The binder covered a largely nonpolar surface of a DUF1428 domain-containing protein from Pseudomonadota. Aromatic and methionine side chains from helices, strands and loops formed the middle of this surface, and charged and polar residues lay along its edge. All structures described here were computed, and every statement about binding is a prediction drawn from a modelled interface, not a measurement.

Target sequence: MAYIDGVLVPVPVAEQENYAAWTARVSPLFLEYGATRVFDGWGDDIKDGKINDMRTAVVAAQQENVVFSWIEWPSKAVRDEGWEKLMADPRMNESGQPPFDGTRMIFGGFAPIVDISIKNGNPS

Starting binder sequence: MSEKKRKRIERALKAFEKNMEGLFKEDPEIKEAFDKMGLTKESVKKFFEKLYEKHPGVSPYKGAYMLSLFDSN

Co-folded model of the target and the binder:
Amino acid sequence: MAYIDGVLVPVPVAEQENYAAWTARVSPLFLEYGATRVFDGWGDDIKDGKINDMRTAVVAAQQENVVFSWIEWPSKAVRDEGWEKLMADPRMNESGQPPFDGTRMIFGGFAPIVDISIKNGNPS
Amino acid sequence: MSEKKRKRIERALKAFEKNMEGLFKEDPEIKEAFDKMGLTKESVKKFFEKLYEKHPGVSPYKGAYMLSLFDSN
Repeated sequence: MAYIDGVLVPVPVAEQENYAAWTARVSPLFLEYGATRVFDGWGDDIKDGKINDMRTAVVAAQQENVVFSWIEWPSKAVRDEGWEKLMADPRMNESGQPPFDGTRMIFGGFAPIVDISIKNGNPS
Repeated sequence: MSEKKRKRIERALKAFEKNMEGLFKEDPEIKEAFDKMGLTKESVKKFFEKLYEKHPGVSPYKGAYMLSLFDSN
């Protein structure tokens, strides 16, 4: 069962193309250290919540969208070893200044409780 | 905090320090802040806040992962 790092971050709408370029440079590094997939999603249909929602969780401003991303790892052990090596890898900083306020990024690891999929022949 | 968790955090900070050698040489004030940082979530959080204010090009993942180690079992 895959182990997941989940990420939520606000990104200015005006920076969408710069964000796409930035994540295209950063995301392959995770694959080098054992991740099996990286997904990076630009908010398309984010719903308002009564108490909270994805926008309030990251303190998104009116001109900002929310990115929801995740990193899939084959196990927590591989994920922990991968991150330790990534902390030492200078290429994490050489990808250029992120086009967003990194201090509002929220991040965490998730162990799978349910992991069900449909085999459809269209792997990403 | 457990000895296993503390050693894991210390190992991650050592790897981070090695990665940041060039930046620390160019900004001795950030190096001093790193050296004075205590091994607590609050102290580490304050260090990364100062780091990102002065050096917004540093990957946000480094701070995010480092802080997560204080919340792990």

In the starting model, binder helix 4 laid Pro60, Tyr61 and Tyr65 across a patch that included target Trp22, Phe30, Trp83, Met87, Met105 and Phe107. Binder helix 1 ran along the edge, from target Asp80 to Asn93. Each round edited the best design so far, called the template, and was compared with it.

## Round 1

The edits were Arg8His/Pro56Ala/Tyr65Lys. Arg8 in helix 1 had formed a salt bridge with target Asp80 while lying near the like-charged Lys76 and Arg79. Loop residue Pro56 had touched target Gln97, and Tyr65 had covered target Trp83, Met87 and Phe107. Predicted binding was greatly reduced. The variant could not be placed reliably, although a charged lysine plausibly suited the nonpolar patch poorly.

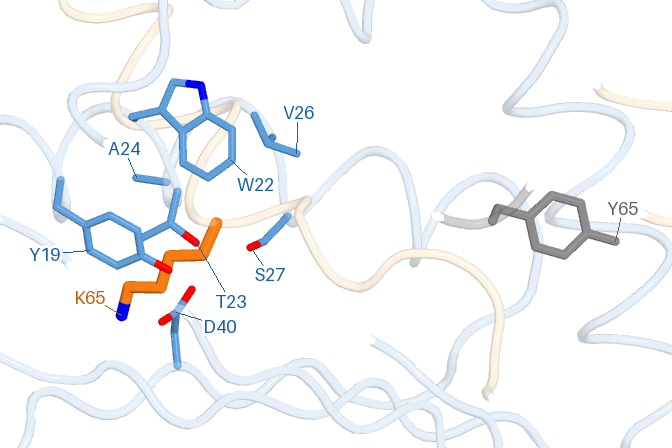
Tyr65Lys is overlaid on the template's pose near target Trp22, Val26 and Asp40, with the old side chain gray, the new one orange and target residues blue. These views use one predicted model apiece and draw its polar contacts as dashes; the text counts only contacts that most of the models share.

## Round 2

Arg11Tyr/Ala15Leu/Pro56Phe replaced a helix 1 arginine paired with target Glu84, a nearby alanine against target Ala88, and the proline beside target Gln97. A large reduction in predicted binding followed. No dependable pose emerged, so the loss of the salt bridge and crowding by larger side chains remained only possible causes.

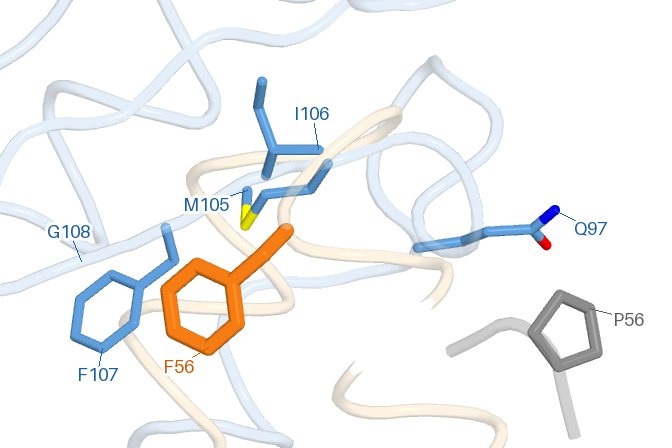
Pro56Phe is superimposed on the template's pose, with target Gln97, Met105 and Phe107.

## Round 3

Phe16Leu changed a helix 1 residue that rested on target Met87. Predicted binding was reduced. Leucine still reached Met87, while binder Tyr52 lost contact with target Thr103. Aromatic rings pack favorably against methionine, and the smaller aliphatic side chain may have been a poorer partner.

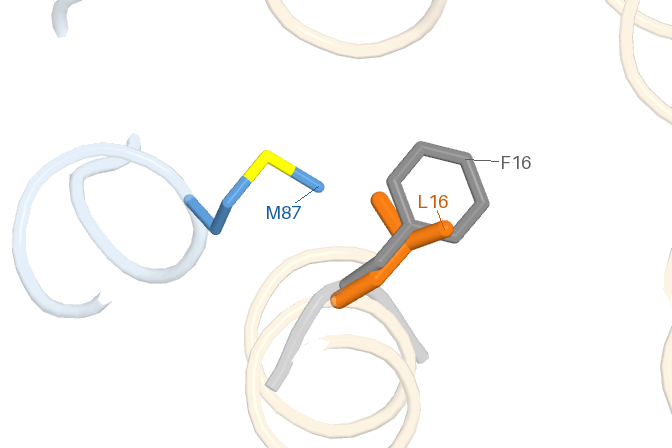
Phe16Leu is shown with target Met87.

## Round 4

Lys62Leu altered a helix 4 lysine that had hydrogen-bonded to the backbone of target Leu86 and Met87 and lain against Met87 and Asn93. Predicted binding was greatly improved, and the variant became the template.

Leu62 nestled against target Met87 and Met92. Binder Asn19 gained a hydrogen bond to the Met87 backbone, while binder Tyr52 and Tyr61 lost their contacts with target Thr103 and Met92, respectively. Leucine probably matched the methionines better and avoided the cost of stripping water from a charged amine, which the lysine's hydrogen bonds may not have repaid.

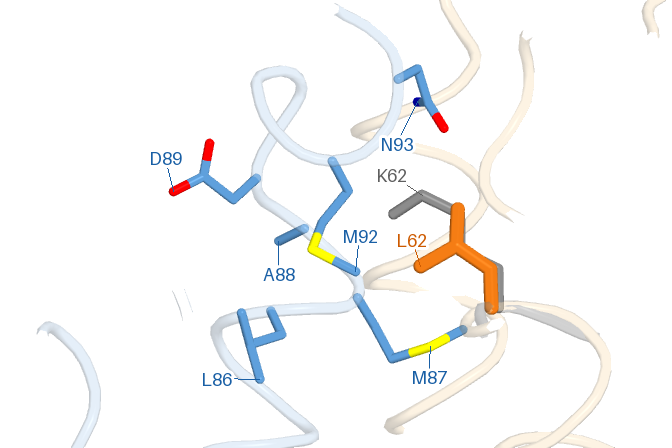
Lys62Leu appears among target Leu86, Met87, Met92 and Asn93.

## Round 5

Gly57Phe/Val58His/Ser59Leu rewrote the loop before helix 4. Gly57 had only grazed the target, Val58 had touched target Asn93, and Ser59 had contacted target Met92 while its backbone hydrogen-bonded to Asn93. The edits sharply reduced predicted binding. The resulting pose was uncertain, but the loop may have lacked room for so much added bulk.

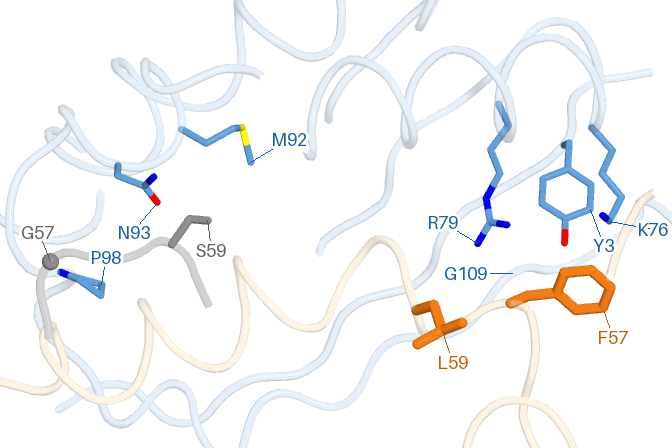
Gly57Phe and Ser59Leu are laid onto the template's pose, with target Met92, Asn93 and Pro98.

## Round 6

In Phe16Glu/Asn19Trp/Val58Phe, the outgoing phenylalanine had touched target Met87 and the valine target Asn93. Asn19, in helix 1, had hydrogen-bonded to target Asn93 and the backbone of Met87 and Asp89. Predicted binding was strongly reduced. Of those bonds, Trp19 kept only that to Met87, and Phe58 stayed against Asn93. Glu16 set a carboxylate against nonpolar Met87, a likely penalty that was not tested alone.

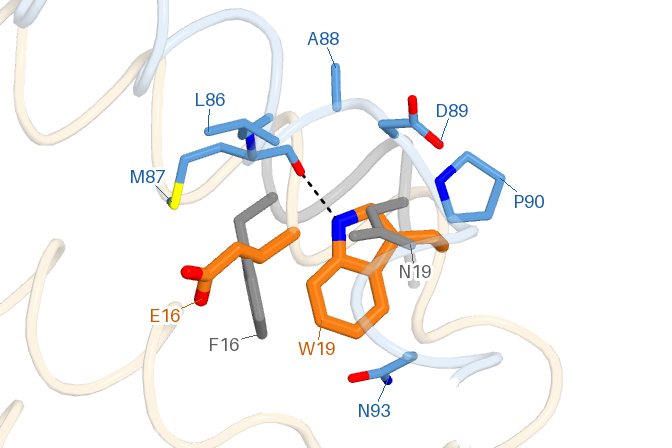
Asn19Trp and Phe16Glu are drawn with target Met87, Asp89 and Asn93.

## Round 7

Gly22Pro fell at a helix 1 position with no lasting target contact. Predicted binding was essentially unchanged, and the template was retained. Proline also stayed clear of the target, and any strain it put on the helix apparently mattered little to the interface.

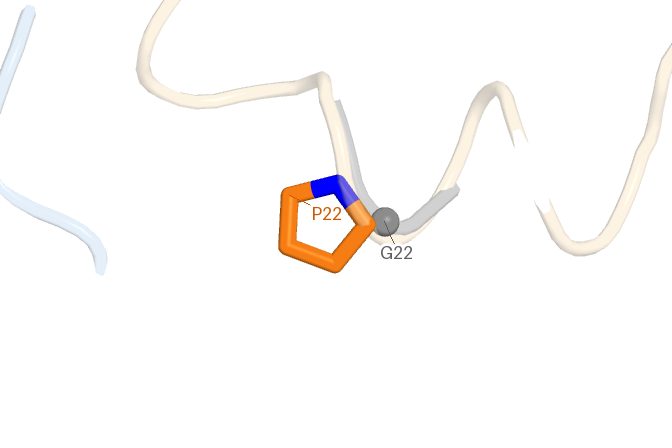
Gly22Pro is shown with no target residue near enough to draw.

## Round 8

Ser59Pro replaced the loop serine that touched target Met92 and bonded through its backbone to target Asn93. This edit alone greatly reduced predicted binding. Proline touched both residues and binder Tyr61 regained Met92, but the hydrogen bond disappeared. Proline lacks a backbone amide hydrogen and restricts loop geometry, and either property could explain the result.

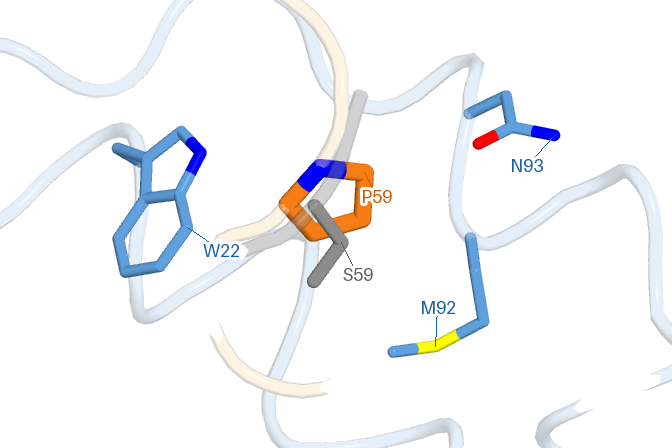
Ser59Pro appears with target Trp22, Met92 and Asn93.

## Round 9

The edits were Met20Tyr/Pro56Leu/Pro60Trp. Met20 in helix 1 had brushed target Asn93, Pro56 had met target Gln97, and Pro60 had sat among target Trp22, Pro98, Phe100, Gly102 and Met105. Predicted binding was reduced by a wide margin. No trustworthy arrangement was obtained, though tryptophan may have been too large for the site that held Pro60.

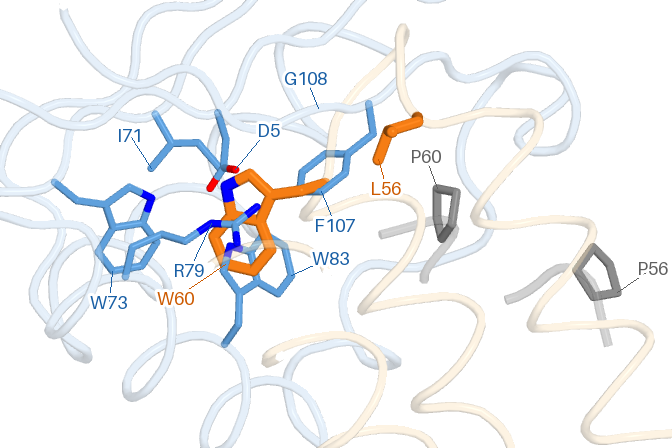
Pro60Trp and Pro56Leu are overlaid on the template's pose, with target Trp73, Trp83 and Phe107.

## Round 10

Ala15Tyr/Met20Leu/Pro56Leu changed the alanine against target Met87 and Ala88, the methionine near target Asn93 and the proline on target Gln97. The reduction in predicted binding was large. Tyr15 lay against Glu84 and Met87, Leu20 made no consistent contact, and Leu56 still met Gln97. A bulky residue at position 15 may have hindered the approach of helix 1, but the effects could not be separated.

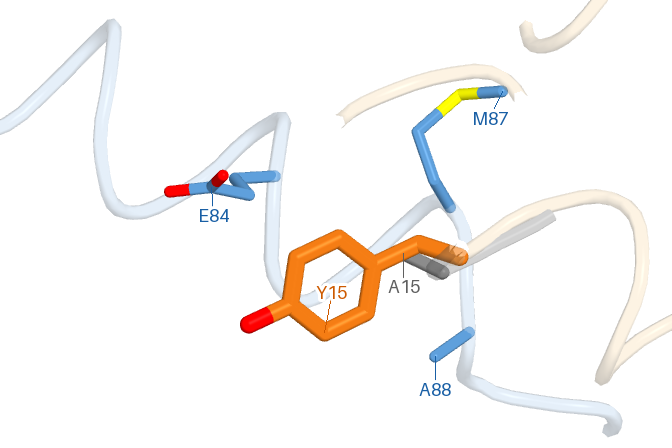
Ala15Tyr is shown beside target Glu84, Met87 and Ala88.

## Round 11

Arg8Lys/Leu62Phe/Tyr65Phe altered the arginine paired with target Asp80, the leucine on target Met87 and Met92, and the tyrosine spanning target Trp83, Met87 and Phe107. Predicted binding was greatly reduced. Lys8 kept the salt bridge, but Phe65 no longer reached Phe107. Phe62 extended to target Asn93, which lost its hydrogen bond with binder Asn19. Crowding at position 62 or thinner coverage at 65 could have contributed.

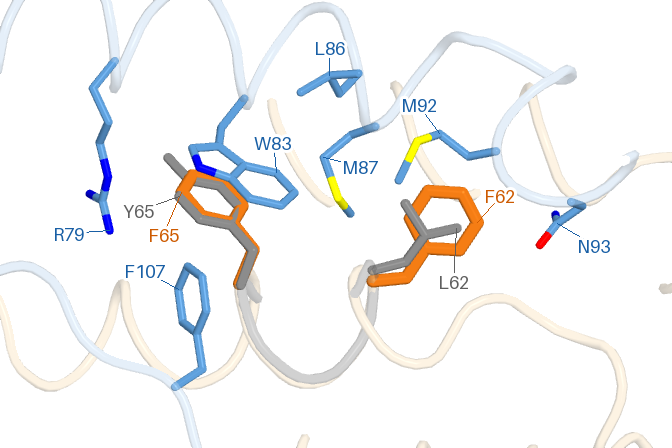
Tyr65Phe and Leu62Phe are drawn with target Trp83, Met87, Met92 and Phe107.

## Round 12

Phe16Ile/Tyr61Arg/Ser68Gly edited the phenylalanine on target Met87 and two helix 4 residues. Tyr61 had contacted target Trp22, Val26, Phe30, Trp83 and Met105, and Ser68 had touched target Phe107. Together the edits severely reduced predicted binding.

Ile16 retained Met87, Arg61 kept only Trp83 and Met105, and Gly68 lost its contact. Binder Gly57 gained backbone hydrogen bonds with target Glu94 and Gly96, while binder Pro60 parted from target Pro98. A charge in the aromatic pocket was a probable liability.

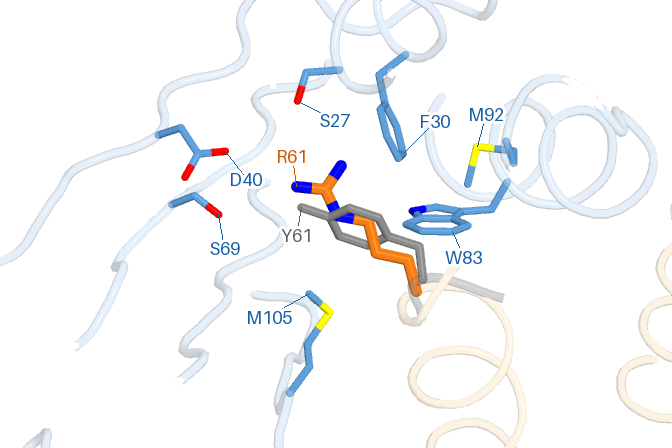
Tyr61Arg appears with target Phe30, Asp40, Trp83 and Met105.

## Round 13

Ala12Met/Phe16Ile/Met20Gly lay along helix 1, where Ala12 had skimmed target Met87, Phe16 had pressed against it, and Met20 had just reached target Asn93. Predicted binding was reduced. Met12 contacted target Glu84 and Met87, Ile16 remained on Met87, and Gly20 had no stable contact. The missing ring, or glycine's tendency to destabilize helices, may have outweighed the added packing.

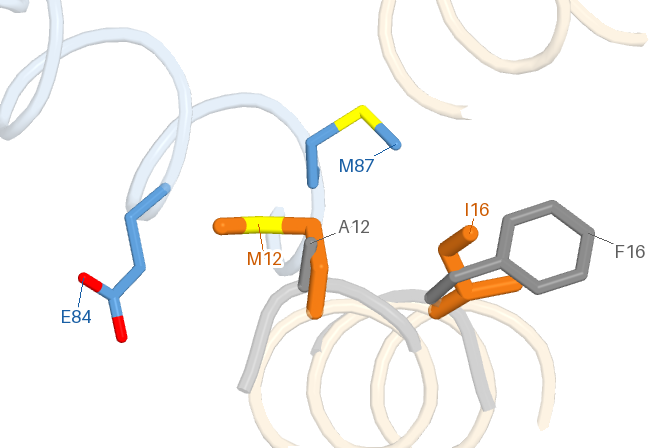
Ala12Met and Phe16Ile are shown with target Glu84 and Met87.

## Round 14

Pro56Met exchanged the loop proline that touched target Gln97. It reduced predicted binding. Methionine touched the same residue, so the contacts offered no explanation, although proline's rigidity may have helped shape the loop.

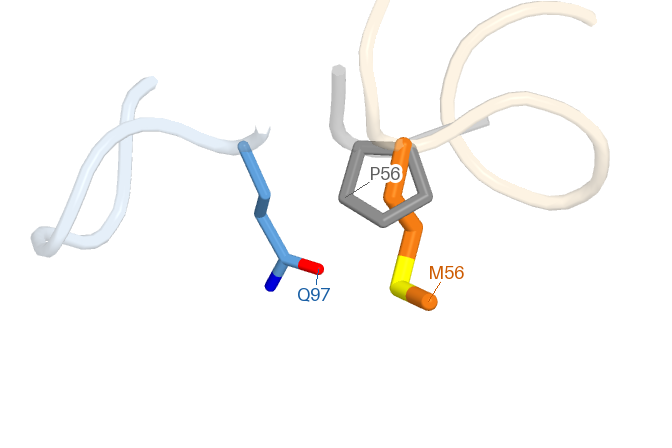
Pro56Met is shown beside target Gln97.

## Round 15

Ala12Tyr/Asn19His/Pro60Ile replaced the alanine near target Met87, the asparagine bonded to target Met87, Asp89 and Asn93, and the proline seated by target Trp22 and Phe100. Predicted binding was heavily reduced. The complex could not be modelled with confidence. As in round 9, a poor fit at position 60 was plausible but was not isolated.

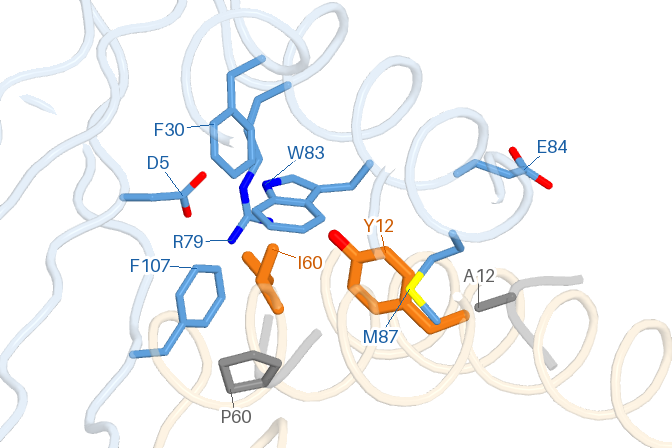
Pro60Ile and Ala12Tyr are superimposed on the template's pose, with target Trp83, Glu84, Met87 and Phe107.

## Round 16

Ser59Asn/Tyr61Phe/Ala64Gln changed the serine at target Met92 and Asn93, the tyrosine in the aromatic pocket, and a helix 4 alanine against target Met105 and Phe107. The result was reduced predicted binding.

Asn59 formed a backbone hydrogen bond with Met92 instead of Asn93, and Gln64 added a hydrogen bond to the Met105 backbone. Phe61 gained target Val7 and Phe107 but lost Trp22 and Val26. The new interactions apparently did not make up for those given up.

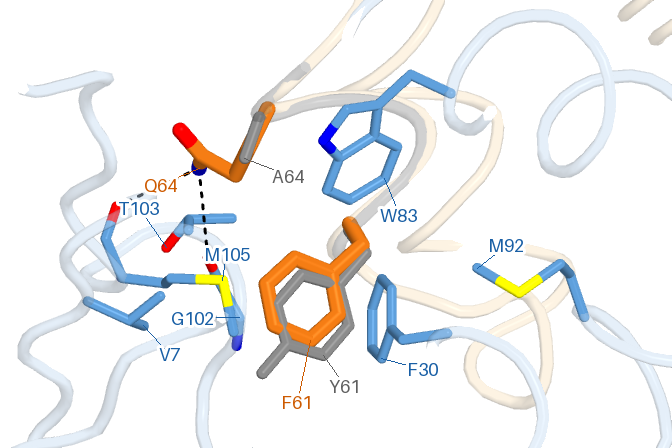
Tyr61Phe and Ala64Gln appear among target Val7, Phe30, Trp83 and Met105.

## Round 17

Tyr61Gly removed the side chain that met target Trp22, Val26, Phe30, Trp83 and Met105. Predicted binding was greatly reduced. Glycine scarcely reached Trp83 and Met105, and among other shifts, binder Pro60 lost target Trp22 and binder Ser59 moved its hydrogen bond from target Asn93 to Met92. The ring therefore appeared both to fill the pocket and to position its neighbors.

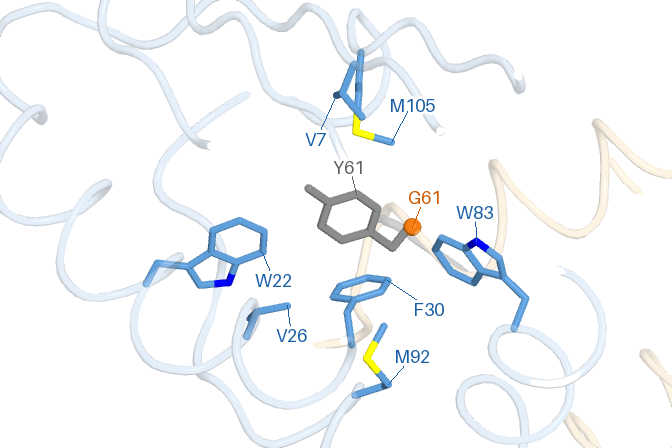
Tyr61Gly is drawn with target Trp22, Val26, Phe30, Trp83 and Met105.

## Round 18

The edits were Asn19Gly/Lys36Asn/Gly38Glu. Asn19 had touched target Ala88 and hydrogen-bonded to target Met87, Asp89 and Asn93. Neither Lys36 in helix 2 nor loop residue Gly38 had made a persistent contact. Predicted binding was improved, and all three edits were kept.

Gly19 only grazed the target, and Asn36 and Glu38 stayed outside the interface. Binder Ala15 traded target Met87 for Glu84, binder Lys18 reached target Ala88, and binder Tyr61 gained target Phe107. Glycine may have let helix 1 settle differently, although the other edits could also have contributed.

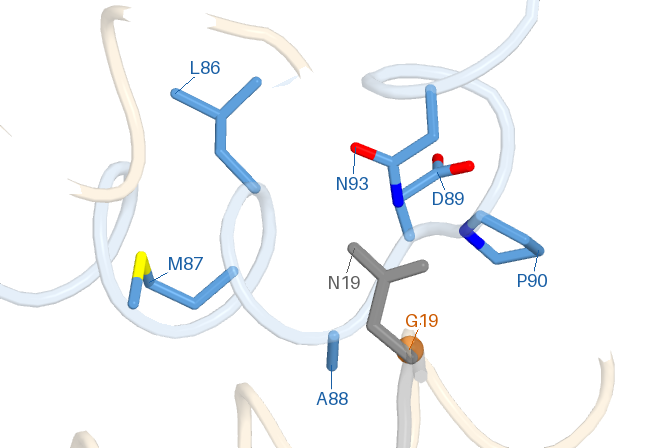
Asn19Gly is shown with target Met87, Ala88, Asp89 and Asn93.

## Final design

The best design was Asn19Gly/Lys36Asn/Gly38Glu/Lys62Leu, combining rounds 4 and 18. Its interface was modelled with confidence, and its predicted binding was greatly improved over the start.

Final binder sequence: MSEKKRKRIERALKAFEKGMEGLFKEDPEIKEAFDNMELTKESVKKFFEKLYEKHPGVSPYLGAYMLSLFDSN

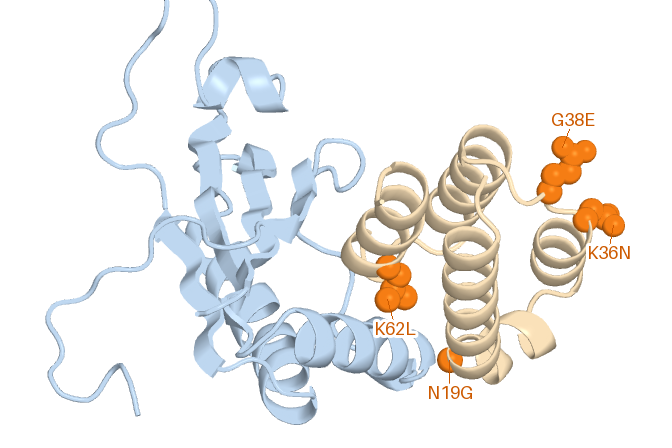
The whole complex is shown with the target pale blue, the binder pale orange and the side chains that differ from the start as orange spheres.

## What the predictions favored

The predictions favored a nonpolar face on binder helix 4, with tyrosine at position 61 filling the aromatic pocket and leucine at 62 against target Met87 and Met92. Single edits also supported phenylalanine at 16, proline at 56, and serine over proline at 59, where the backbone bonded to target Asn93. Evidence for a compact Pro60, small residues at 15 and 64, tyrosine at 65, and the salt bridges from Arg8 and Arg11 to target Asp80 and Glu84 came only from combined edits. The hydrogen bonds of binder Asn19 were dispensable in the variant carrying glycine there.

The predictions disfavored emptying the pocket at position 61 and, less certainly, placing charges at 16, 61 or 65 or adding bulk from 57 to 60. Extra hydrogen bonds did not ensure better predicted binding, and the modelled surface was best served by nonpolar and aromatic side chains of fitting size.